# Nanobody changes against a resolvase/invertase-type recombinase catalytic domain-containing protein

Target, resolvase/invertase-type recombinase catalytic domain-containing protein: MTDILGYARVSTQQQDLDSQRHRLTKAGAIRIFEDVISGKIFDRPGLEELIAYARPNDLLCVVRLDRLGRSLKELLETVEYLKECKIGLMSLEEKIDTSSAAGELVFHAYRQHSCEKVL

Starting nanobody, numbered sequentially along the chain: QVQLQESGGGLVQAGGSLRLSCAVSGISAITNKMYWYRQAPGKQRELVAIIRVLKRIEYADSAKGRFTISRDNTKNTVYLQMDNLKPEDTAVYYCNAQKGKDSYWGQGTQVTVSS

Backbone model:
Amino acid sequence: MTDILGYARVSTQQQDLDSQRHRLTKAGAIRIFEDVISGKIFDRPGLEELIAYARPNDLLCVVRLDRLGRSLKELLETVEYLKECKIGLMSLEEKIDTSSAAGELVFHAYRQHSCEKVL
Amino acid sequence: QVQLQESGGGLVQAGGSLRLSCAVSGISAITNKMYWYRQAPGKQRELVAIIRVLKRIEYADSAKGRFTISRDNTKNTVYLQMDNLKPEDTAVYYCNAQKGKDSYWGQGTQVTVSS
Repeated sequence: MTDILGYARVSTQQQDLDSQRHRLTKAGAIRIFEDVISGKIFDRPGLEELIAYARPNDLLCVVRLDRLGRSLKELLETVEYLKECKIGLMSLEEKIDTSSAAGELVFHAYRQHSCEKVL
Repeated sequence: QVQLQESGGGLVQAGGSLRLSCAVSGISAITNKMYWYRQAPGKQRELVAIIRVLKRIEYADSAKGRFTISRDNTKNTVYLQMDNLKPEDTAVYYCNAQKGKDSYWGQGTQVTVSS
């Protein structure tokens, strides 16, 4: 059985967090884990709790991929870790869903395009 | 049922190396915070190393540069590689897992470093 777990992250505004909660719930998230940016690069207790809660084949859902990292490097490191934990990735705005082979191909294309822009 | 079992301790000469293992069952070592602690005779238990989710690693000052924490997800096992050991490292080493409010401890493994 696959559950959708929502992840929300904001820096300053409660309204933005409420908006993310609504969108994630509408997308099917059964639980939403949250972080507020604290200024520490690596302190994401909400994401850590999500990973500890998840079971293999659960999906982490974000409204946008930039919720998972402030840089391309941080995003890719986070996604690789989720894959090692057997947690899939779903992004509403980028329309990514790695639970299918088609979705995996879309994510690989996004990853490859993003690396080319950095180089 | 969560169980942690340490192994790999023993007697080693100063400057030597040991690798401690913590076999974990009942929870996943890759999805939870995992810790190594040690307790020397007559002293309080002290933190040695942490491996957090998302590969975040922290060391106590006494361990930096000499000890390396790692894990093997396929074996659900956490390791502490201890290099350049000193007599001051003599202690019982404990593996610890935190899951929410719950804290789980192993039985410990003795490390003795002779001068």

All structures and outcomes below are computed rather than measured, and real binding may differ.

## Trial 1: p.Thr31Leu

Predicted affinity after p.Thr31Leu is reduced relative to the starting design, which remains the baseline. In the binder's CDR1, Thr31 rests against target Ile51 and Cys85. Leucine might seem suited to these nonpolar neighbours, but the variant has no reliably modelled placement, so contacts cannot explain the loss.

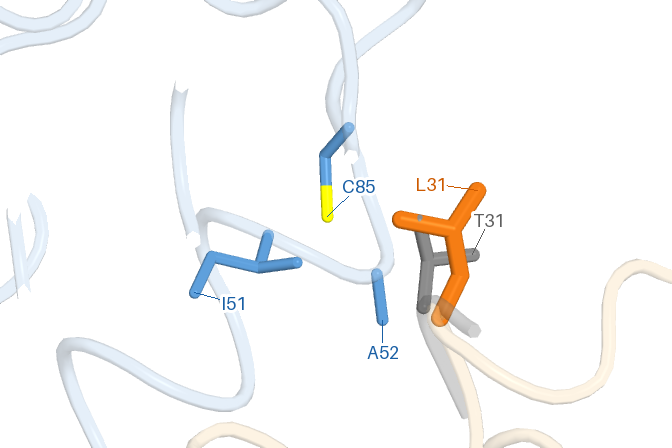
The p.Thr31Leu change, with the old side chain in gray, the new one in orange, and target Ile51, Ala52 and Cys85 in blue. Dashes in these pictures mark polar contacts in a single prediction; the text counts only contacts that most of the models share.

## Trial 2: p.Ile30Leu

Relative to the baseline, p.Ile30Leu gives a roughly equivalent predicted binder and is not kept. Both CDR1 residues lie against target Tyr81, Glu84 and Cys85 and hydrogen-bond to Tyr81 through their backbone. The site appears to tolerate different branching in a hydrophobic side chain of the same size.

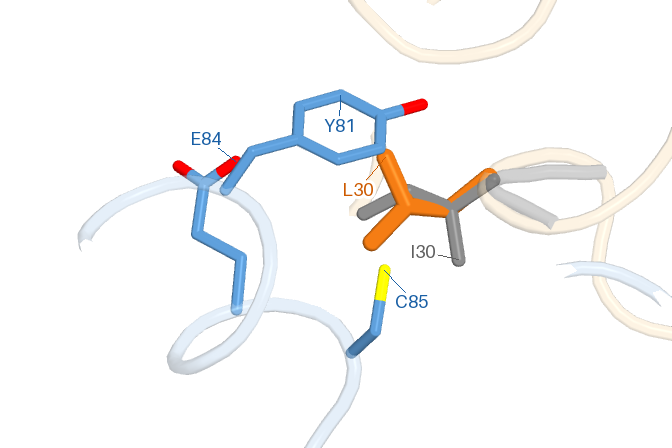
The p.Ile30Leu change beside target Tyr81, Glu84 and Cys85.

## Trial 3: p.Thr31Gln

The sequence containing p.Thr31Gln is predicted to bind far more tightly and becomes the baseline. Glutamine keeps the contacts with target Ile51 and Cys85 and adds hydrogen bonds to the backbone of target Ile51 and Ala54. Its longer, amide-tipped side chain probably reaches polar groups that threonine cannot. Binder Asn73 also gains a hydrogen bond to the backbone of target Glu84.

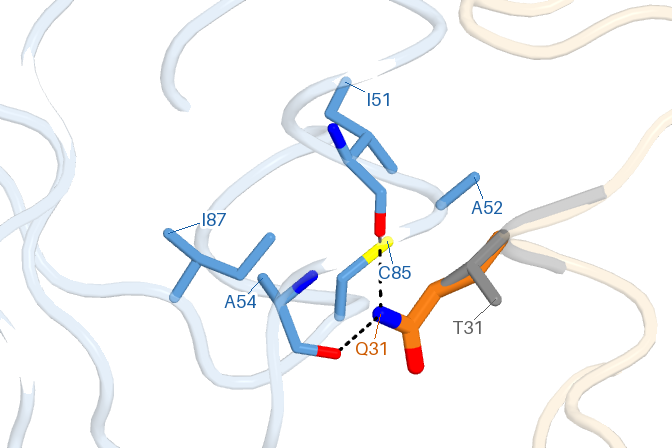
The p.Thr31Gln change among target Ile51, Ala52, Ala54, Cys85 and Ile87.

## Trial 4: p.Gln31Lys

With p.Gln31Lys, computed affinity goes down, and glutamine stays. Lysine still meets target Ile51 and Cys85 and bonds to the Ala54 backbone, but the hydrogen bond to Ile51 disappears. A neutral amide, able to both donate and accept hydrogen bonds, seems to match this backbone better than a charged amine.

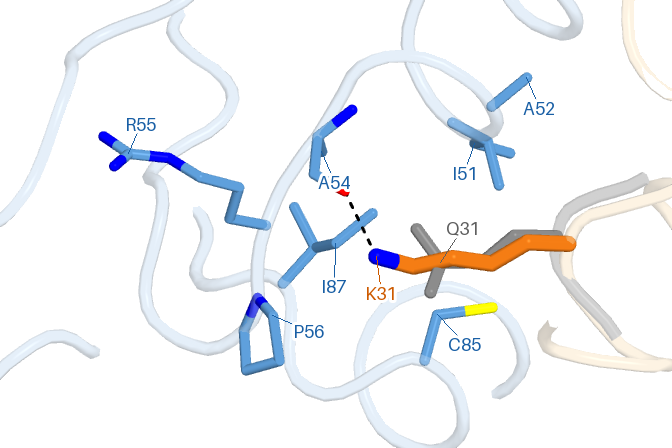
The p.Gln31Lys change with nearby target residues, including Ile51, Ala54 and Cys85.

## Trial 5: p.Val53Arg

Against the target, p.Val53Arg makes for a far worse predicted binder and is discarded. Val53, in the binder's CDR2, sits against target Glu48, Ile51 and Tyr81. Arginine could in principle pair with the glutamate but may be too bulky here. The variant yields no dependable arrangement of the complex, so crowding remains a conjecture.

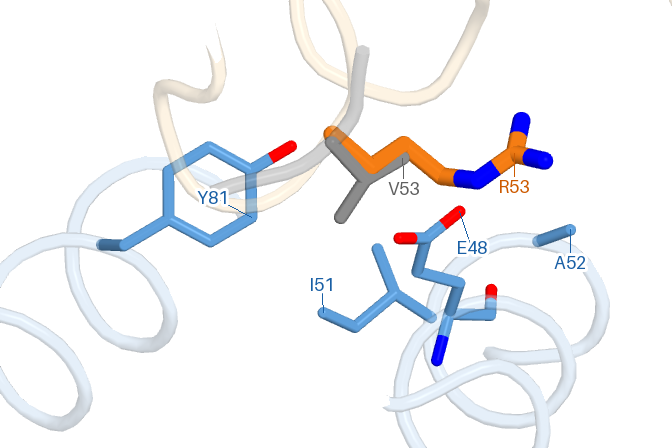
The p.Val53Arg change near target Glu48, Ile51, Ala52 and Tyr81.

## Trial 6: p.Ile30Ser

Modelled affinity after p.Ile30Ser is reduced, so isoleucine is retained. Serine preserves the backbone hydrogen bond to target Tyr81 but gives up the packing against Tyr81, Glu84 and Cys85. Elsewhere, binder Arg52 gains a salt bridge with target Glu48, and binder Asn73 bonds to the side chain of target Glu84 instead of its backbone. These adjustments apparently cannot replace the lost nonpolar surface.

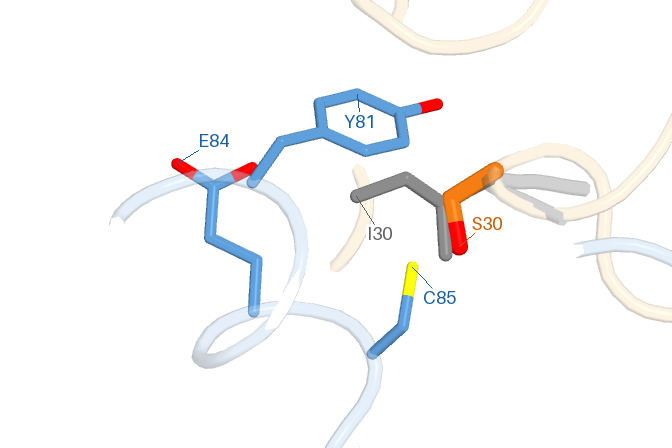
The p.Ile30Ser change beside target Tyr81, Glu84 and Cys85.

## Trial 7: p.Leu54Tyr

Relative to the baseline, p.Leu54Tyr gives a much poorer predicted binder and is dropped. Binder Leu54, in CDR2, nestles among target Leu47, Ile51, Thr78 and Tyr81, with its backbone hydrogen-bonded to Tyr81. Tyrosine instead lies against target Arg44 and Thr78, bonding to Thr78 and the Glu74 backbone, while binder Arg52 gains a salt bridge with target Glu48. Leaving the hydrophobic patch probably costs more than these polar contacts return.

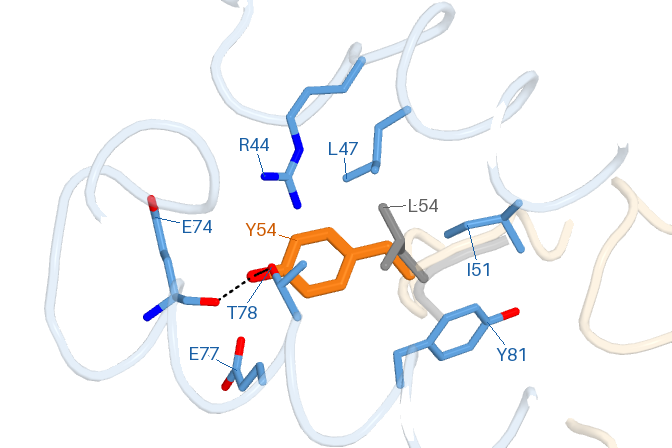
The p.Leu54Tyr change with target residues including Arg44, Leu47, Ile51, Glu74, Thr78 and Tyr81.

## Trial 8: p.Asn32Tyr

The sequence containing p.Asn32Tyr is expected to bind about as tightly as the baseline and is not adopted. Binder Asn32, in CDR1, only grazes target Ala52, and tyrosine finds no consistent partner. Binder Gln31 loses its packing against target Ile51 and Cys85, binder Lys99 settles against target Ala52, and binder Asn73 shifts its bond from the backbone to the side chain of target Glu84. These gains and losses may cancel.

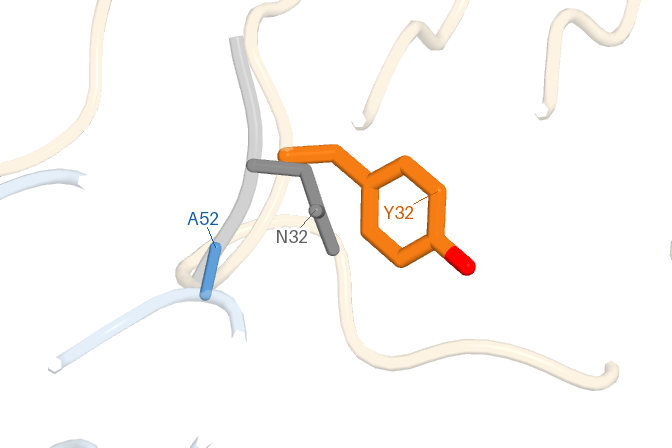
The p.Asn32Tyr change near target Ala52.

## Trial 9: p.Ile30Val

Computed affinity falls with p.Ile30Val, and the baseline stands. Valine maintains the backbone hydrogen bond to target Tyr81 and the contacts with Tyr81 and Cys85 but, being one carbon smaller, no longer reaches Glu84. Together with the leucine and serine results, this suggests that the position needs enough hydrophobic bulk to span all three residues.

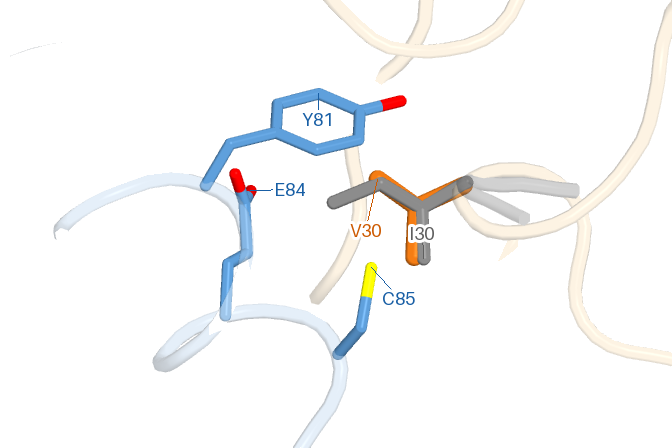
The p.Ile30Val change beside target Tyr81, Glu84 and Cys85.

## Trial 10: p.Leu54Ala

Against the target, p.Leu54Ala makes for a far worse predicted binder, so leucine stays. Alanine removes most of the side chain that meets target Leu47, Ile51, Thr78 and Tyr81, and the variant cannot be placed with confidence. Since tyrosine also fares badly, leucine plausibly acts as an anchor whose size and shape both matter.

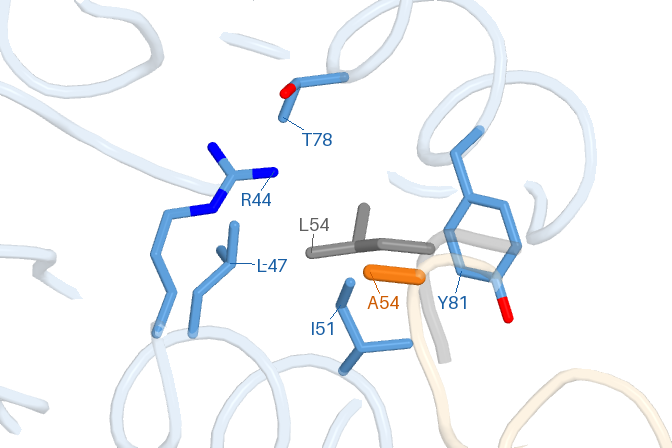
The p.Leu54Ala change among target Arg44, Leu47, Ile51, Thr78 and Tyr81.

## Trial 11: p.Arg52Ser

Predicted affinity after p.Arg52Ser is reduced, and the change is set aside. At this CDR2 position, both residues merely brush target Tyr81, so direct contacts do not explain the result. Serine may forfeit an attraction to target Glu48, with which binder Arg52 pairs in some earlier variants.

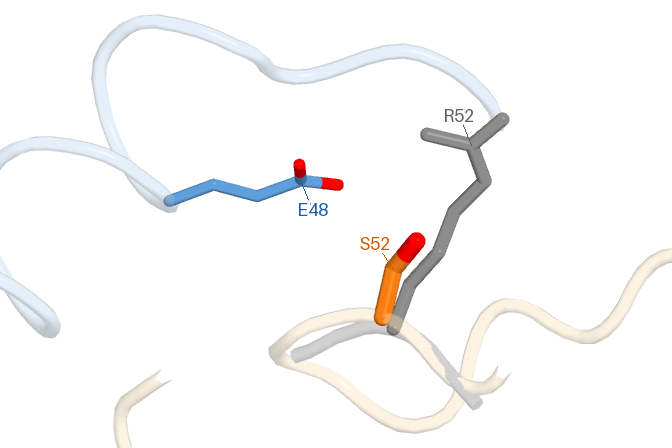
The p.Arg52Ser change near target Glu48.

## Trial 12: p.Gly100Leu

Relative to the baseline, p.Gly100Leu gives a better predicted binder and is carried forward alongside p.Thr31Gln. Gly100, in the binder's CDR3, has no lasting contact with the target, whereas leucine leans on target Ala52. The gain probably comes from covering nonpolar surface that glycine, lacking a side chain, leaves unused.

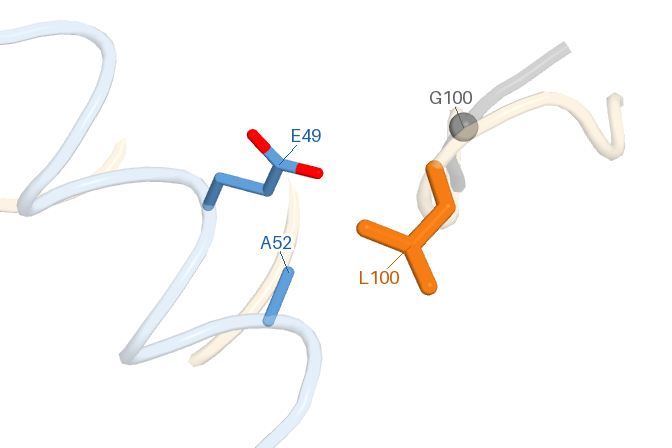
The p.Gly100Leu change beside target Glu49 and Ala52.

## Trial 13: p.Lys99His

The sequence containing p.Lys99His is predicted to bind with essentially unchanged tightness, and lysine is retained. Binder Lys99, in CDR3, hydrogen-bonds to the backbone of target Ala52, a residue that histidine only skims. Meanwhile, binder Leu100 gains contact with target Tyr53. Either the hydrogen bond contributes little or the added packing offsets its loss.

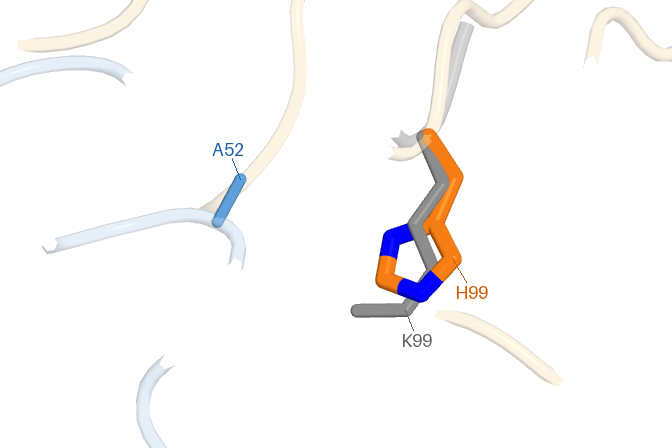
The p.Lys99His change near target Ala52.

## Trial 14: p.Val53Pro

Computed affinity rises with p.Val53Pro, which joins the baseline. Proline keeps valine's contacts with target Glu48 and Ile51 but not Tyr81. Binder Arg52 now rests against target Glu48 and binder Leu100 against target Tyr53, while binder Arg56 loses its packing against target Asp43. Compact like valine and unlike arginine, proline also restricts the backbone, which may hold CDR2 in a favourable shape.

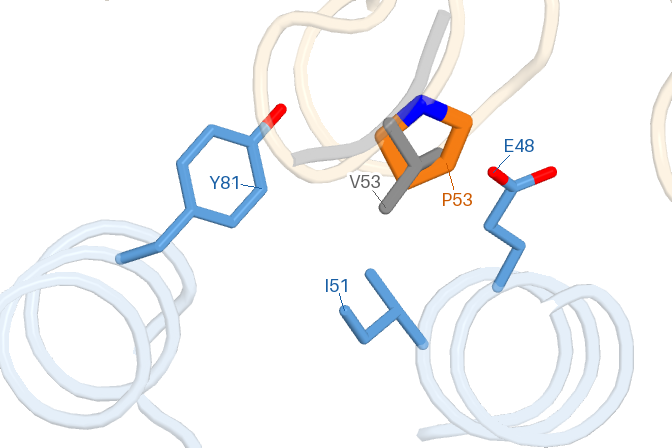
The p.Val53Pro change beside target Glu48, Ile51 and Tyr81.

## Trial 15: p.Arg52Glu

Against the target, p.Arg52Glu makes for a far worse predicted binder and is rejected. Where arginine lies against target Glu48, glutamate brings negative charges together. Binder Pro53 gains contact with target Tyr81, binder Arg56 a salt bridge with target Glu48, and binder Asn73 a bond to the target Glu84 backbone. Repulsion likely outweighs these additions, consistent with the milder penalty for neutral serine.

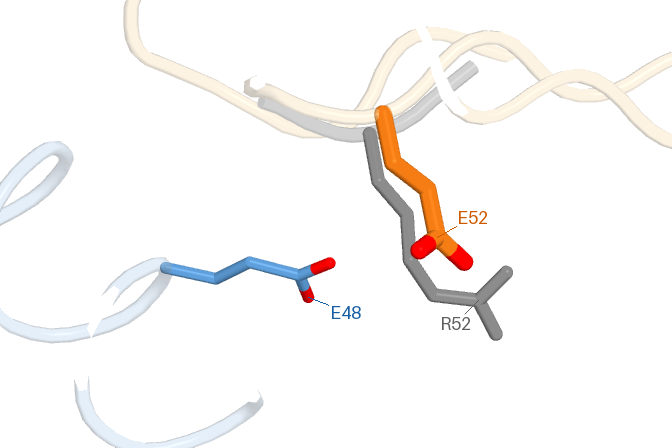
The p.Arg52Glu change near target Glu48.

## Trial 16: p.Leu100Tyr

Modelled affinity after p.Leu100Tyr is reduced, and leucine remains. Leucine covers target Ala52 and Tyr53. Tyrosine keeps the Tyr53 contact but leaves Ala52, instead meeting target Glu49 and hydrogen-bonding to target Arg31. Both glycine and tyrosine lack the Ala52 contact, suggesting that it matters more than the new polar bond.

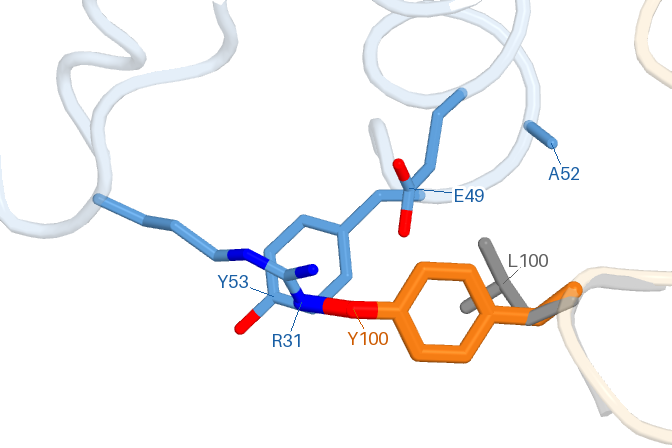
The p.Leu100Tyr change among target Arg31, Glu49, Ala52 and Tyr53.

## Trial 17: p.Lys99Tyr

Relative to the baseline, p.Lys99Tyr gives a poorer predicted binder and is not kept. Like histidine, tyrosine loses the hydrogen bond to the target Ala52 backbone and makes only marginal contact. Here, however, binder Leu100 also loses its contacts with target Ala52 and Tyr53, although binder Arg56 gains one with target Phe42. Disturbing the neighbouring leucine may be what distinguishes tyrosine from histidine.

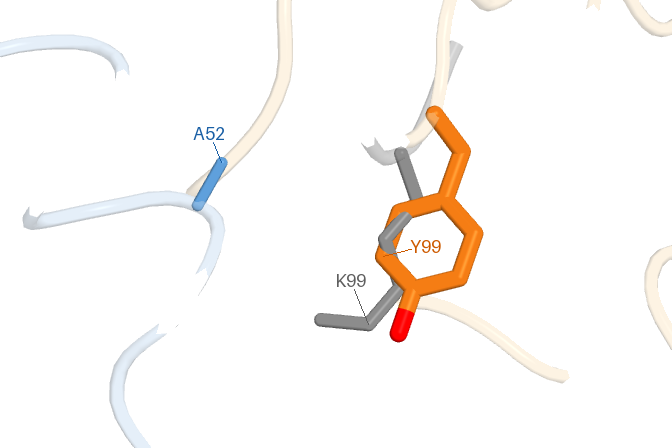
The p.Lys99Tyr change near target Ala52.

## Trial 18: p.Gln31Leu

The sequence containing p.Gln31Leu is predicted to bind far more loosely, so glutamine stays. Leucine still touches target Ile51 and Cys85, and its backbone bonds to that of target Ala52, but the side-chain hydrogen bonds to the Ile51 and Ala54 backbone vanish. Threonine, lysine and leucine all lack some or all of this bonding, which probably explains glutamine's advantage.

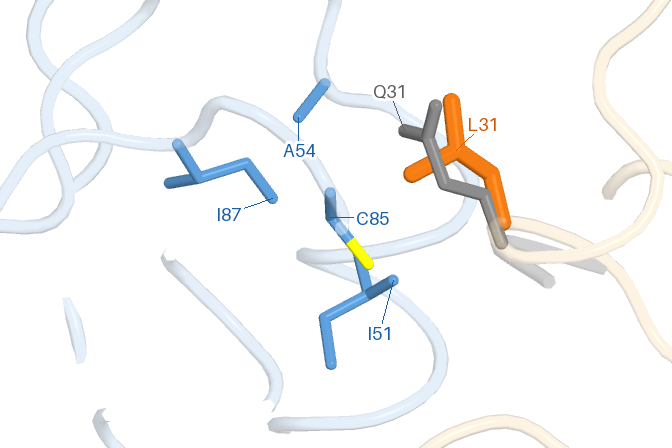
The p.Gln31Leu change among target Ile51, Ala54, Cys85 and Ile87.

## Final design: p.Thr31Gln/p.Val53Pro/p.Gly100Leu

The best design carries p.Thr31Gln/p.Val53Pro/p.Gly100Leu. It is predicted to bind far better than the starting nanobody, and its interface is modelled with confidence.

Final sequence: QVQLQESGGGLVQAGGSLRLSCAVSGISAIQNKMYWYRQAPGKQRELVAIIRPLKRIEYADSAKGRFTISRDNTKNTVYLQMDNLKPEDTAVYYCNAQKLKDSYWGQGTQVTVSS

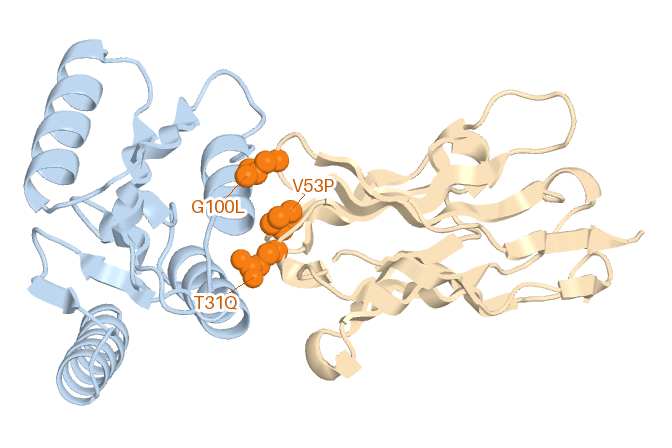
The whole final complex, with the target in pale blue, the binder in pale orange and the side chains of p.Thr31Gln/p.Val53Pro/p.Gly100Leu as orange spheres.

## What the predictions favour against this target

The predictions favour closely sized aliphatic side chains against the target's helices. Binder Leu54 fits among target Leu47, Ile51, Thr78 and Tyr81, isoleucine or leucine at binder position 30 spans target Tyr81, Glu84 and Cys85, and binder Leu100 covers target Ala52 and Tyr53. At binder position 53, a compact residue is preferred, with proline ahead of valine.

The favoured polar residues are binder Gln31, which bonds to the backbone of target Ile51 and Ala54, and positively charged binder Arg52 beside target Glu48. Binder position 99 accepts lysine or histidine. Binder Lys55 and Arg71 also contact target Tyr81, and binder Arg56 forms a salt bridge with target Asp43, although these positions are untested.

In the binder, the predictions disfavour smaller residues at 30 or 54, leucine or lysine at 31, serine and especially glutamate at 52, arginine at 53, and tyrosine at 54, 99 or 100. New hydrogen bonds appear to help when they add to existing hydrophobic packing, but not when they replace it.